Engineer: The target is an ArsR-family transcriptional regulator from Fervidobacterium.

Target sequence: MVENLEKYAETLKVIAHPIRLQILMMLKDNEKLCVCEMLPRIGISQPNLSQHLSMMRLSGLVETEKKGNMVFYKLSDNRFLKEFLDLIDKYINAEVK

Starting binder: SREKVRELKEMYREFLYEFLEEEGEDELFEDVMRIIEENEGDFKRAMREIRERVKNPEIYKELYENVYDYLLVLKILRQ

Predicted starting complex, target first:
């Protein structure tokens, strides 16, 4: 029980950054994106964006896909992550049906 | 995994060097990286030691955030 909670707490700590959450929500809404598509919308330097992406990739939140000469990022097949982002999306819209 | 830990360390070293170089403080890289490596289990101690070497508050503020992130992912990968 405690070990399982530690794992989820650490995953939540990786998610709990405004930039990383913004990236994750963009990837939820857009099947996959390259750095060139993300950079104009996020407003941080390219090294900082690359660092955030690397952290999420290495911790298992996003995956890369190579398509021609480009590298695209997409959400990992992580059920906890996907359900968490769905919950956030529902709350941000501030609309309860 | 050991492979992902190596990758994380290589990527963070490149990031840290580039960050410090852009701020005109690349001479601090070896000391800052050494402090981080010597304190991989203790973020607070790492940042106390870094504060003694990094006088620019804006650089310190950014280091505080990215060192935290690095050590968090390192911990995740070693579990």
């Amino acid at each position: 029980m405690v070990e399982n909670l530690e794992k989820y707490a650490e995953t939540l700590k990786v998610i709990a950054h405004p930039i990383r959450l913004q990236i994750l929500m963009m990837l939820k809404d857009n099947e996959k994106l390259c750095v060139c598509e993300m950079l104009p919308r996020i407003g941080i330097s390219q090294p900082n964006l690359s660092q955030h992406l690397s952290m999420m990739r290495l911790s298992g939140l996003v995956e890369t896909e190579k398509k021609g000469n480009m590298v695209f990022y997409k959400l990992s097949d992580n059920r906890f992550l996907k359900e968490f982002l769905d919950l956030i999306d529902k709350y941000i819209n501030a609309e309860v049906k | 995994s050991r492979e992902k830990v190596r990758e994380l360390k290589e990527m963070y070293r490149e990031f840290l060097y580039e960050f410090l170089e852009e701020e005109g403080e690349d001479e601090l890289f070896e000391d800052v990286m050494r402090i981080i490596e010597e304190n991989e289990g203790d973020f607070k101690r790492a940042m106390r030691e870094i504060r003694e070497r990094v006088k620019n508050p804006e650089i310190y503020k950014e280091l505080y955030e990215n060192v935290y992130d690095y050590l968090l992912v390192l911990k995740i990968l070693r579990q």

Analyst: Every structure and outcome here comes from computation, not from measurement in an assay.

Engineer: Say we put D69I+V73M into the binder. Gain, loss, or no real change in binding?

Analyst: A large predicted loss. In the starting design, D69 forms a salt bridge with the target's R20 and rests against M55, while V73 sits against the target's M55, L58 and S59. Both are on binder helix 4. The mutant cannot be placed on the target with any confidence, so there are no new contacts to read. Losing a polar partner for R20 could hurt, as could crowding at 73, but the two changes can't be separated. The start remains the running best.

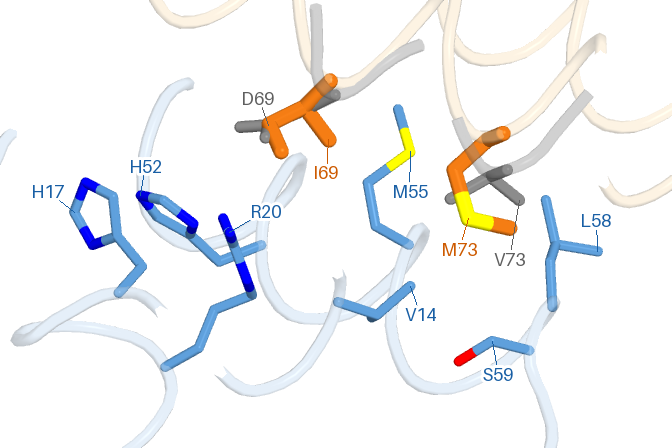
D69I+V73M near the target's R20, M55, L58 and S59, with old side chains in gray, new ones in orange and target residues in blue. Throughout, dashed lines are the polar contacts of just the one model drawn; the description keeps to bonds found in a majority of the models.

Engineer: How would you categorise F15Y: affinity-enhancing, affinity-reducing, or affinity-neutral?

Analyst: Predicted affinity-neutral. F15, on binder helix 1, lies against the target's P47 and Q51. Tyrosine keeps the Q51 contact but not the one with P47. The ring appears to do much the same job, and the added hydroxyl brings no evident benefit. F15 stays.

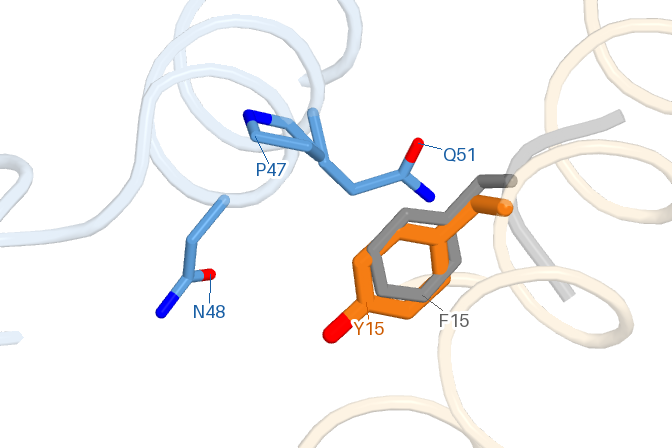
F15Y beside the target's P47, N48 and Q51.

Engineer: Suppose M11T were present. Would this be a poorer binder?

Analyst: No, it is predicted to be a better one. M11, on helix 1, leans on the target's S54 and L58. Threonine replaces that packing with a hydrogen bond to S54, while the binder's L72 and K75 stop packing against the target's E10. A short, polar side chain may suit the neighbouring serine better than a long, greasy one. M11T joins the running best.

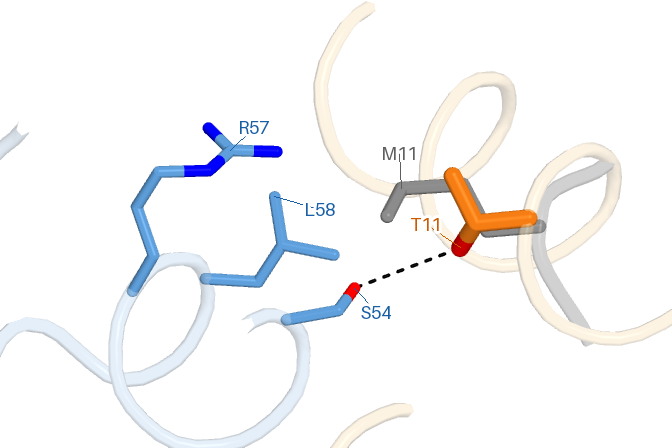
M11T with the target's S54, R57 and L58.

Engineer: So if I now introduce F15A, does binding go down?

Analyst: Yes, it drops sharply in the prediction. In the running best, F15 spans the target's P47, N48 and Q51, whereas alanine only grazes Q51. T11 also loses its hydrogen bond, and the return of L72 and K75 packing against the target's E10 doesn't compensate. Since tyrosine is tolerated, this patch probably needs the broad surface of a ring. We keep F15.

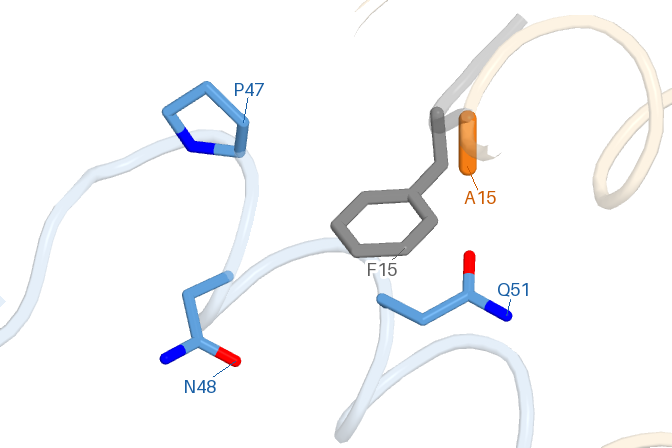
F15A facing the target's P47, N48 and Q51.

Engineer: True or false: compared with the running best, Q79N changes binding very little.

Analyst: True, as modelled. Q79, in the binder's tail just beyond helix 4, hydrogen-bonds to the target's E10, and so does asparagine. Both offer an amide, and the tail can presumably accommodate the shorter reach. Q79 stays.

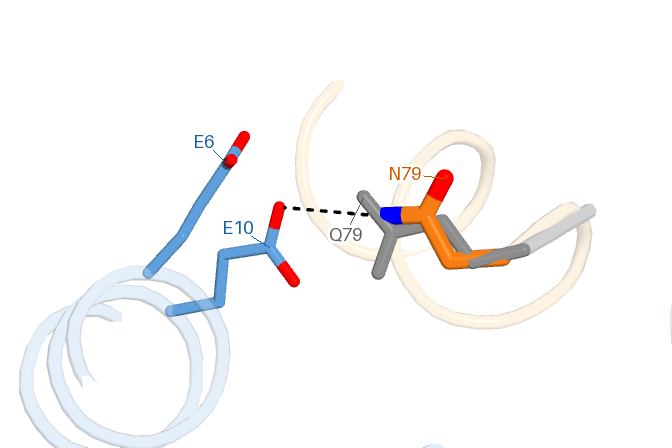
Q79N near the target's E6 and E10.

Engineer: With E18D, do we get a gain, a loss, or no real change?

Analyst: No real change is predicted. E18, on helix 1, only brushes the target's P47, and the shorter aspartate has no lasting contact with the target. The binder's L72 picks up packing against the target's E10. There seems to be little to lose by shortening this acid, and the running best is unchanged.

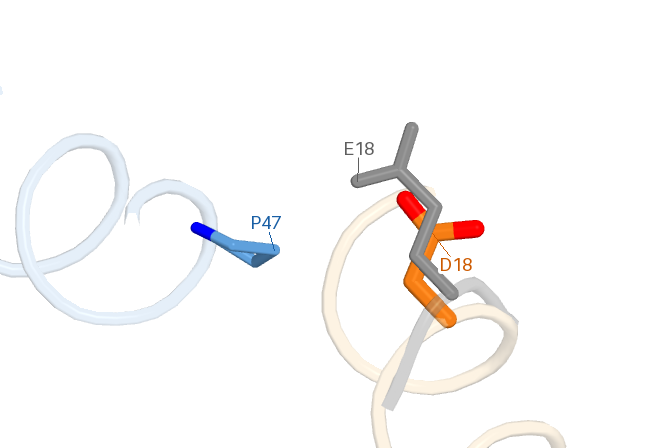
E18D beside the target's P47.

Engineer: Is L8Y+L77I affinity-enhancing, affinity-reducing, or affinity-neutral?

Analyst: Affinity-reducing, by the prediction. L8, on helix 1, contacts the target's L58, and tyrosine reaches M55 as well. On helix 4, I77 settles against L58, which L77 only skims, and the binder's Y12 meets the target's Q51. But other helix 1 contacts go: E7 with L58, T11 with S54, and F15 with P47. The larger ring may shift that helix, though this pair doesn't isolate either change. Neither is kept.

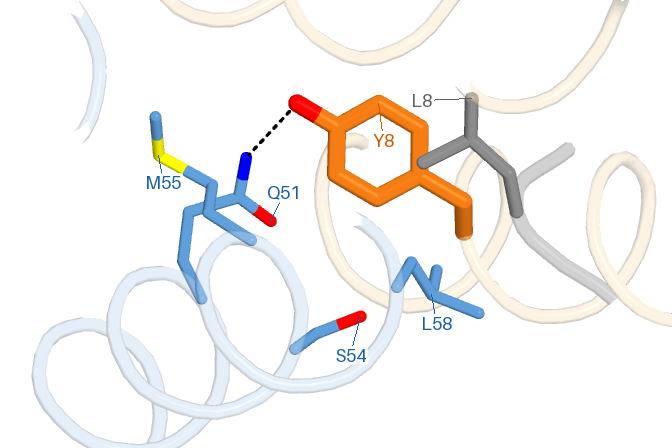
L8Y among the target's Q51, S54, M55 and L58.

Engineer: Suppose we had L8F alone. Would that make a poorer binder?

Analyst: Yes, a much poorer one is predicted. Like tyrosine, phenylalanine extends from the target's L58 to M55, and the binder's L77 gains contact with L58. Again E7 loses its packing against L58 and T11 its hydrogen bond to S54. The repeated pattern suggests that a ring at 8 is too bulky for helix 1 to sit well, whatever extra surface it touches. L8 stays.

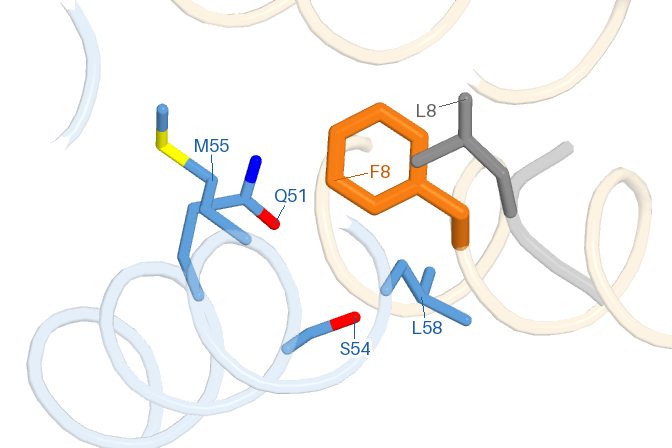
L8F among the target's Q51, S54, M55 and L58.

Engineer: If I introduce V5I+T11F, does binding go down?

Analyst: Yes, predicted binding drops. Position 5, on helix 1, makes no sustained target contact as either residue. F11 trades the hydrogen bond to the target's S54 for packing against Q51, S54 and M55. On helix 4, L72 gains contact with the target's E10, and V73 with L58 and S59, but E65 loses its hydrogen bond to H17. Bulk at 11 is the likelier cause, since methionine also does worse than threonine, though V5I can't be ruled out. Both are dropped.

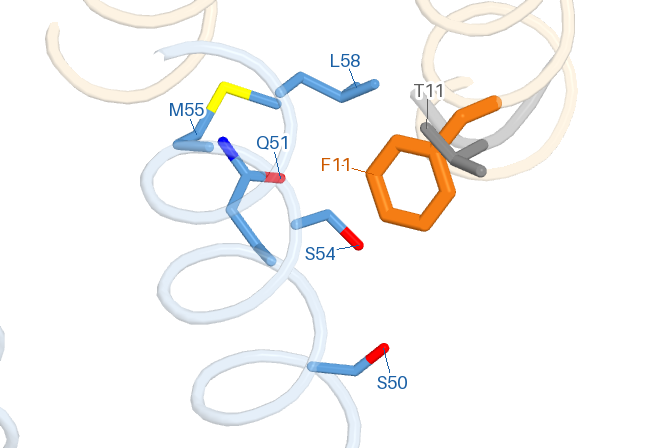
T11F with the target's S50, Q51, S54, M55 and L58.

Engineer: True or false: D69T makes very little difference relative to the running best.

Analyst: False; predicted binding improves. D69 has the salt bridge to the target's R20 and touches M55. Threonine hydrogen-bonds to R20 and nestles against both residues. The binder's V73 gains contact with the target's L58 and S59, although E65 loses its bond to H17. Threonine's hydroxyl and methyl plausibly suit a site that is part polar and part greasy, so a charge isn't required. The running best now carries M11T+D69T.

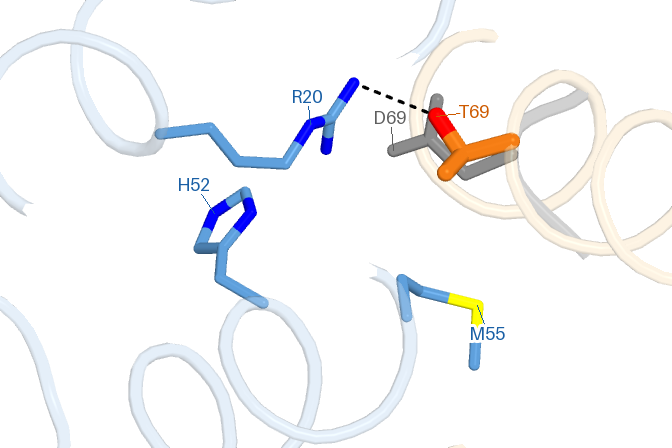
D69T with the target's R20, H52 and M55.

Engineer: Say we add V73L. Gain, loss, or no real change?

Analyst: A large loss, as computed. V73 fits against the target's M55, L58 and S59, and leucine keeps only M55 and S59. The binder's L8 also parts from M55, L72 parts from V14, and K75 loses its salt bridge with E6. A single extra carbon and a different branch point seem enough to unsettle helix 4. A tight space would also fit the earlier result with V73M, although D69I clouds that case. V73 stays.

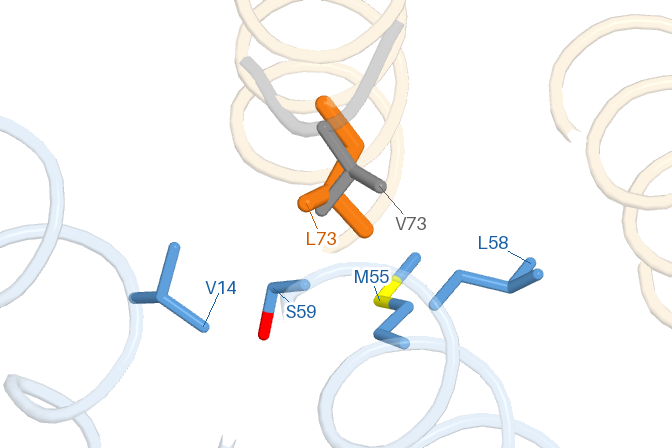
V73L with the target's V14, M55, L58 and S59.

Engineer: Which category does F19L fall in: affinity-enhancing, affinity-reducing, or affinity-neutral?

Analyst: It is predicted to be affinity-reducing. F19, on helix 1, makes only glancing contact with the target's N48, and leucine makes none that persists. So small a difference in contacts doesn't really explain the loss. The ring might support the binder's own fold, but that is conjecture. F19 is retained.

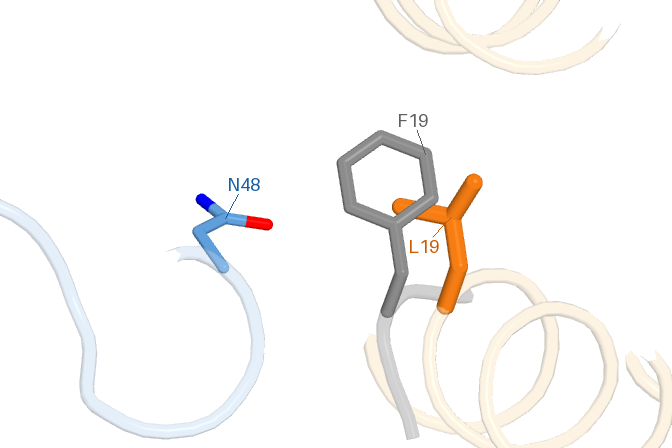
F19L near the target's N48.

Engineer: Would I76N leave us with a poorer binder?

Analyst: Yes, a poorer one in the prediction. I76, on helix 4, lies against the target's E10, which asparagine hardly reaches. The binder's L72 loses the target's V14, L8 loses M55, and T11 swaps its hydrogen bond for packing against S50, Q51 and S54. Although glutamate is charged, its stem offers nonpolar surface, which isoleucine probably covers better than a small amide does. I76 stays.

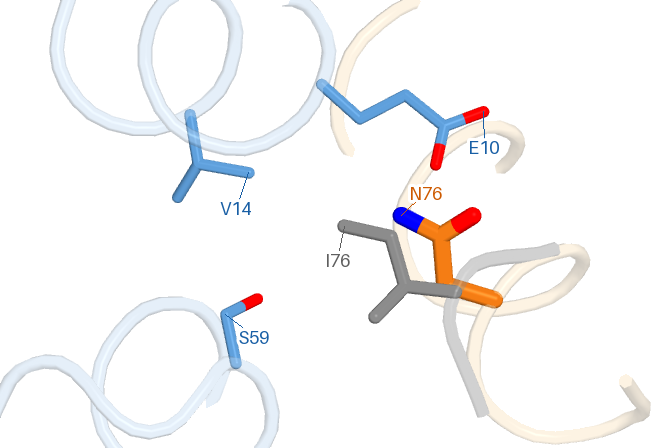
I76N near the target's E10, V14 and S59.

Engineer: And if I introduce L8G+E22M, does binding go down?

Analyst: No, it is predicted to go up. L8 contacts the target's M55 and L58, while glycine scarcely meets L58. Further along helix 1, E22 only skims the target's S45 and P47, whereas methionine makes firmer contact with S45. The binder's E65 regains its hydrogen bond to H17, but V73 loses L58 and T11 loses its bond to S54, so that bond is evidently dispensable. Less bulk at 8 may help, as may the new packing at 22; neither can be credited alone. Both enter the running best.

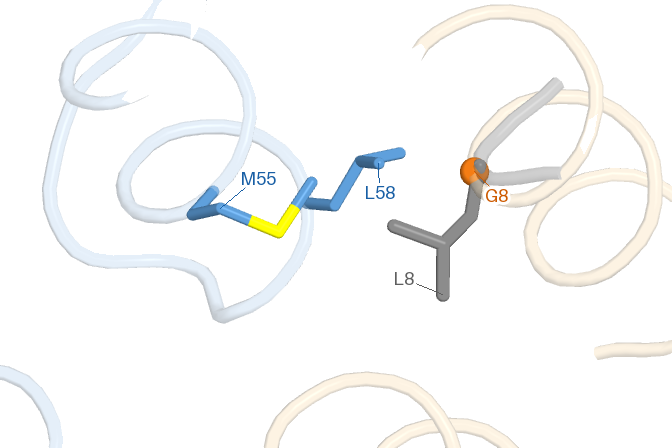
L8G beside the target's M55 and L58.

Engineer: True or false: E7P changes binding very little compared with the running best.

Analyst: False; predicted binding deteriorates severely. E7 forms a salt bridge with the target's R57 and rests against L58. With proline, no reliable bound arrangement emerges. Proline removes the charge and lacks the backbone NH that a helix uses, so next to G8 it may well distort helix 1. E7 is kept.

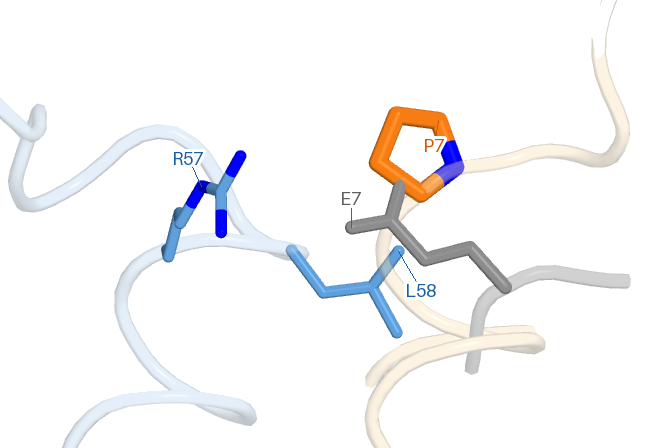
E7P near the target's R57 and L58.

Engineer: Say we put in T69Y. Gain, loss, or no real change?

Analyst: A large predicted loss. T69 hydrogen-bonds to the target's R20 and sits against R20 and M55. Tyrosine still touches both, but its hydrogen bond goes to the backbone of the target's A16 instead. The binder's M22 gains contact with P47, while L72 loses V14. The site seems to prefer a short side chain with a polar group for R20, which fits threonine and, less well, aspartate. T69 stays.

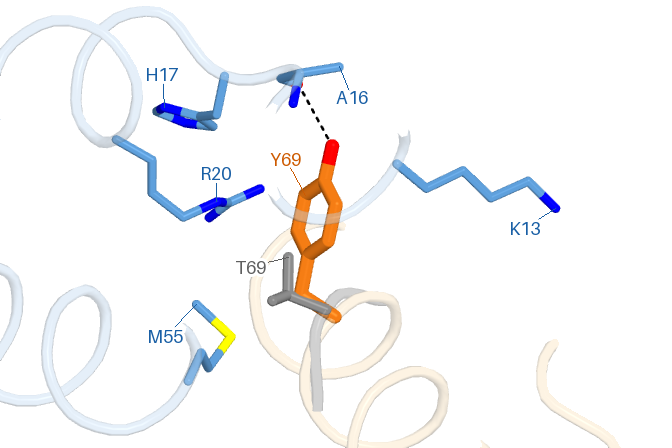
T69Y with the target's K13, A16, H17, R20 and M55.

Engineer: Which design comes out best overall?

Analyst: The one carrying L8G+M11T+E22M+D69T. It is predicted to bind far better than the start, and its interface is modelled with confidence.

Final binder: SREKVREGKETYREFLYEFLEMEGEDELFEDVMRIIEENEGDFKRAMREIRERVKNPEIYKELYENVYTYLLVLKILRQ

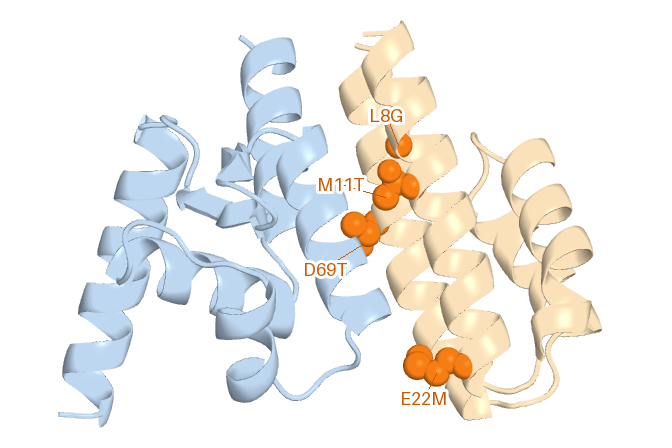
The whole final complex, with the target in pale blue, the binder in pale orange and the side chains that differ from the start as orange spheres.

Engineer: What does this target want from a binder?

Analyst: The predictions favor two helices that fit closely without crowding. On helix 1, they favor an aromatic ring at 15 over the target's P47, N48 and Q51, an intact helix with E7 paired to R57, and small residues at 8 and 11. The support for G8 comes only together with M22, which meets the target's S45. F19 is worth keeping, for unclear reasons.

On helix 4, they favor threonine at 69 against the target's R20 and M55, compact valine at 73 against M55, and hydrophobic isoleucine at 76 against E10. The modelled interface also has the binder's K4 and L77 on L58, Y70 on M55, L72 on K13 and V14, E65 bonded to H17, and K75 paired with E6 and E10. Positions 18 and 79 tolerate shorter side chains of the same kind.

The predictions argue against rings at 8, 69 and probably 11, anything larger than valine at 73, proline at 7, alanine at 15 and asparagine at 76. Here, a side chain that touches more of the target often costs its neighbours their contacts.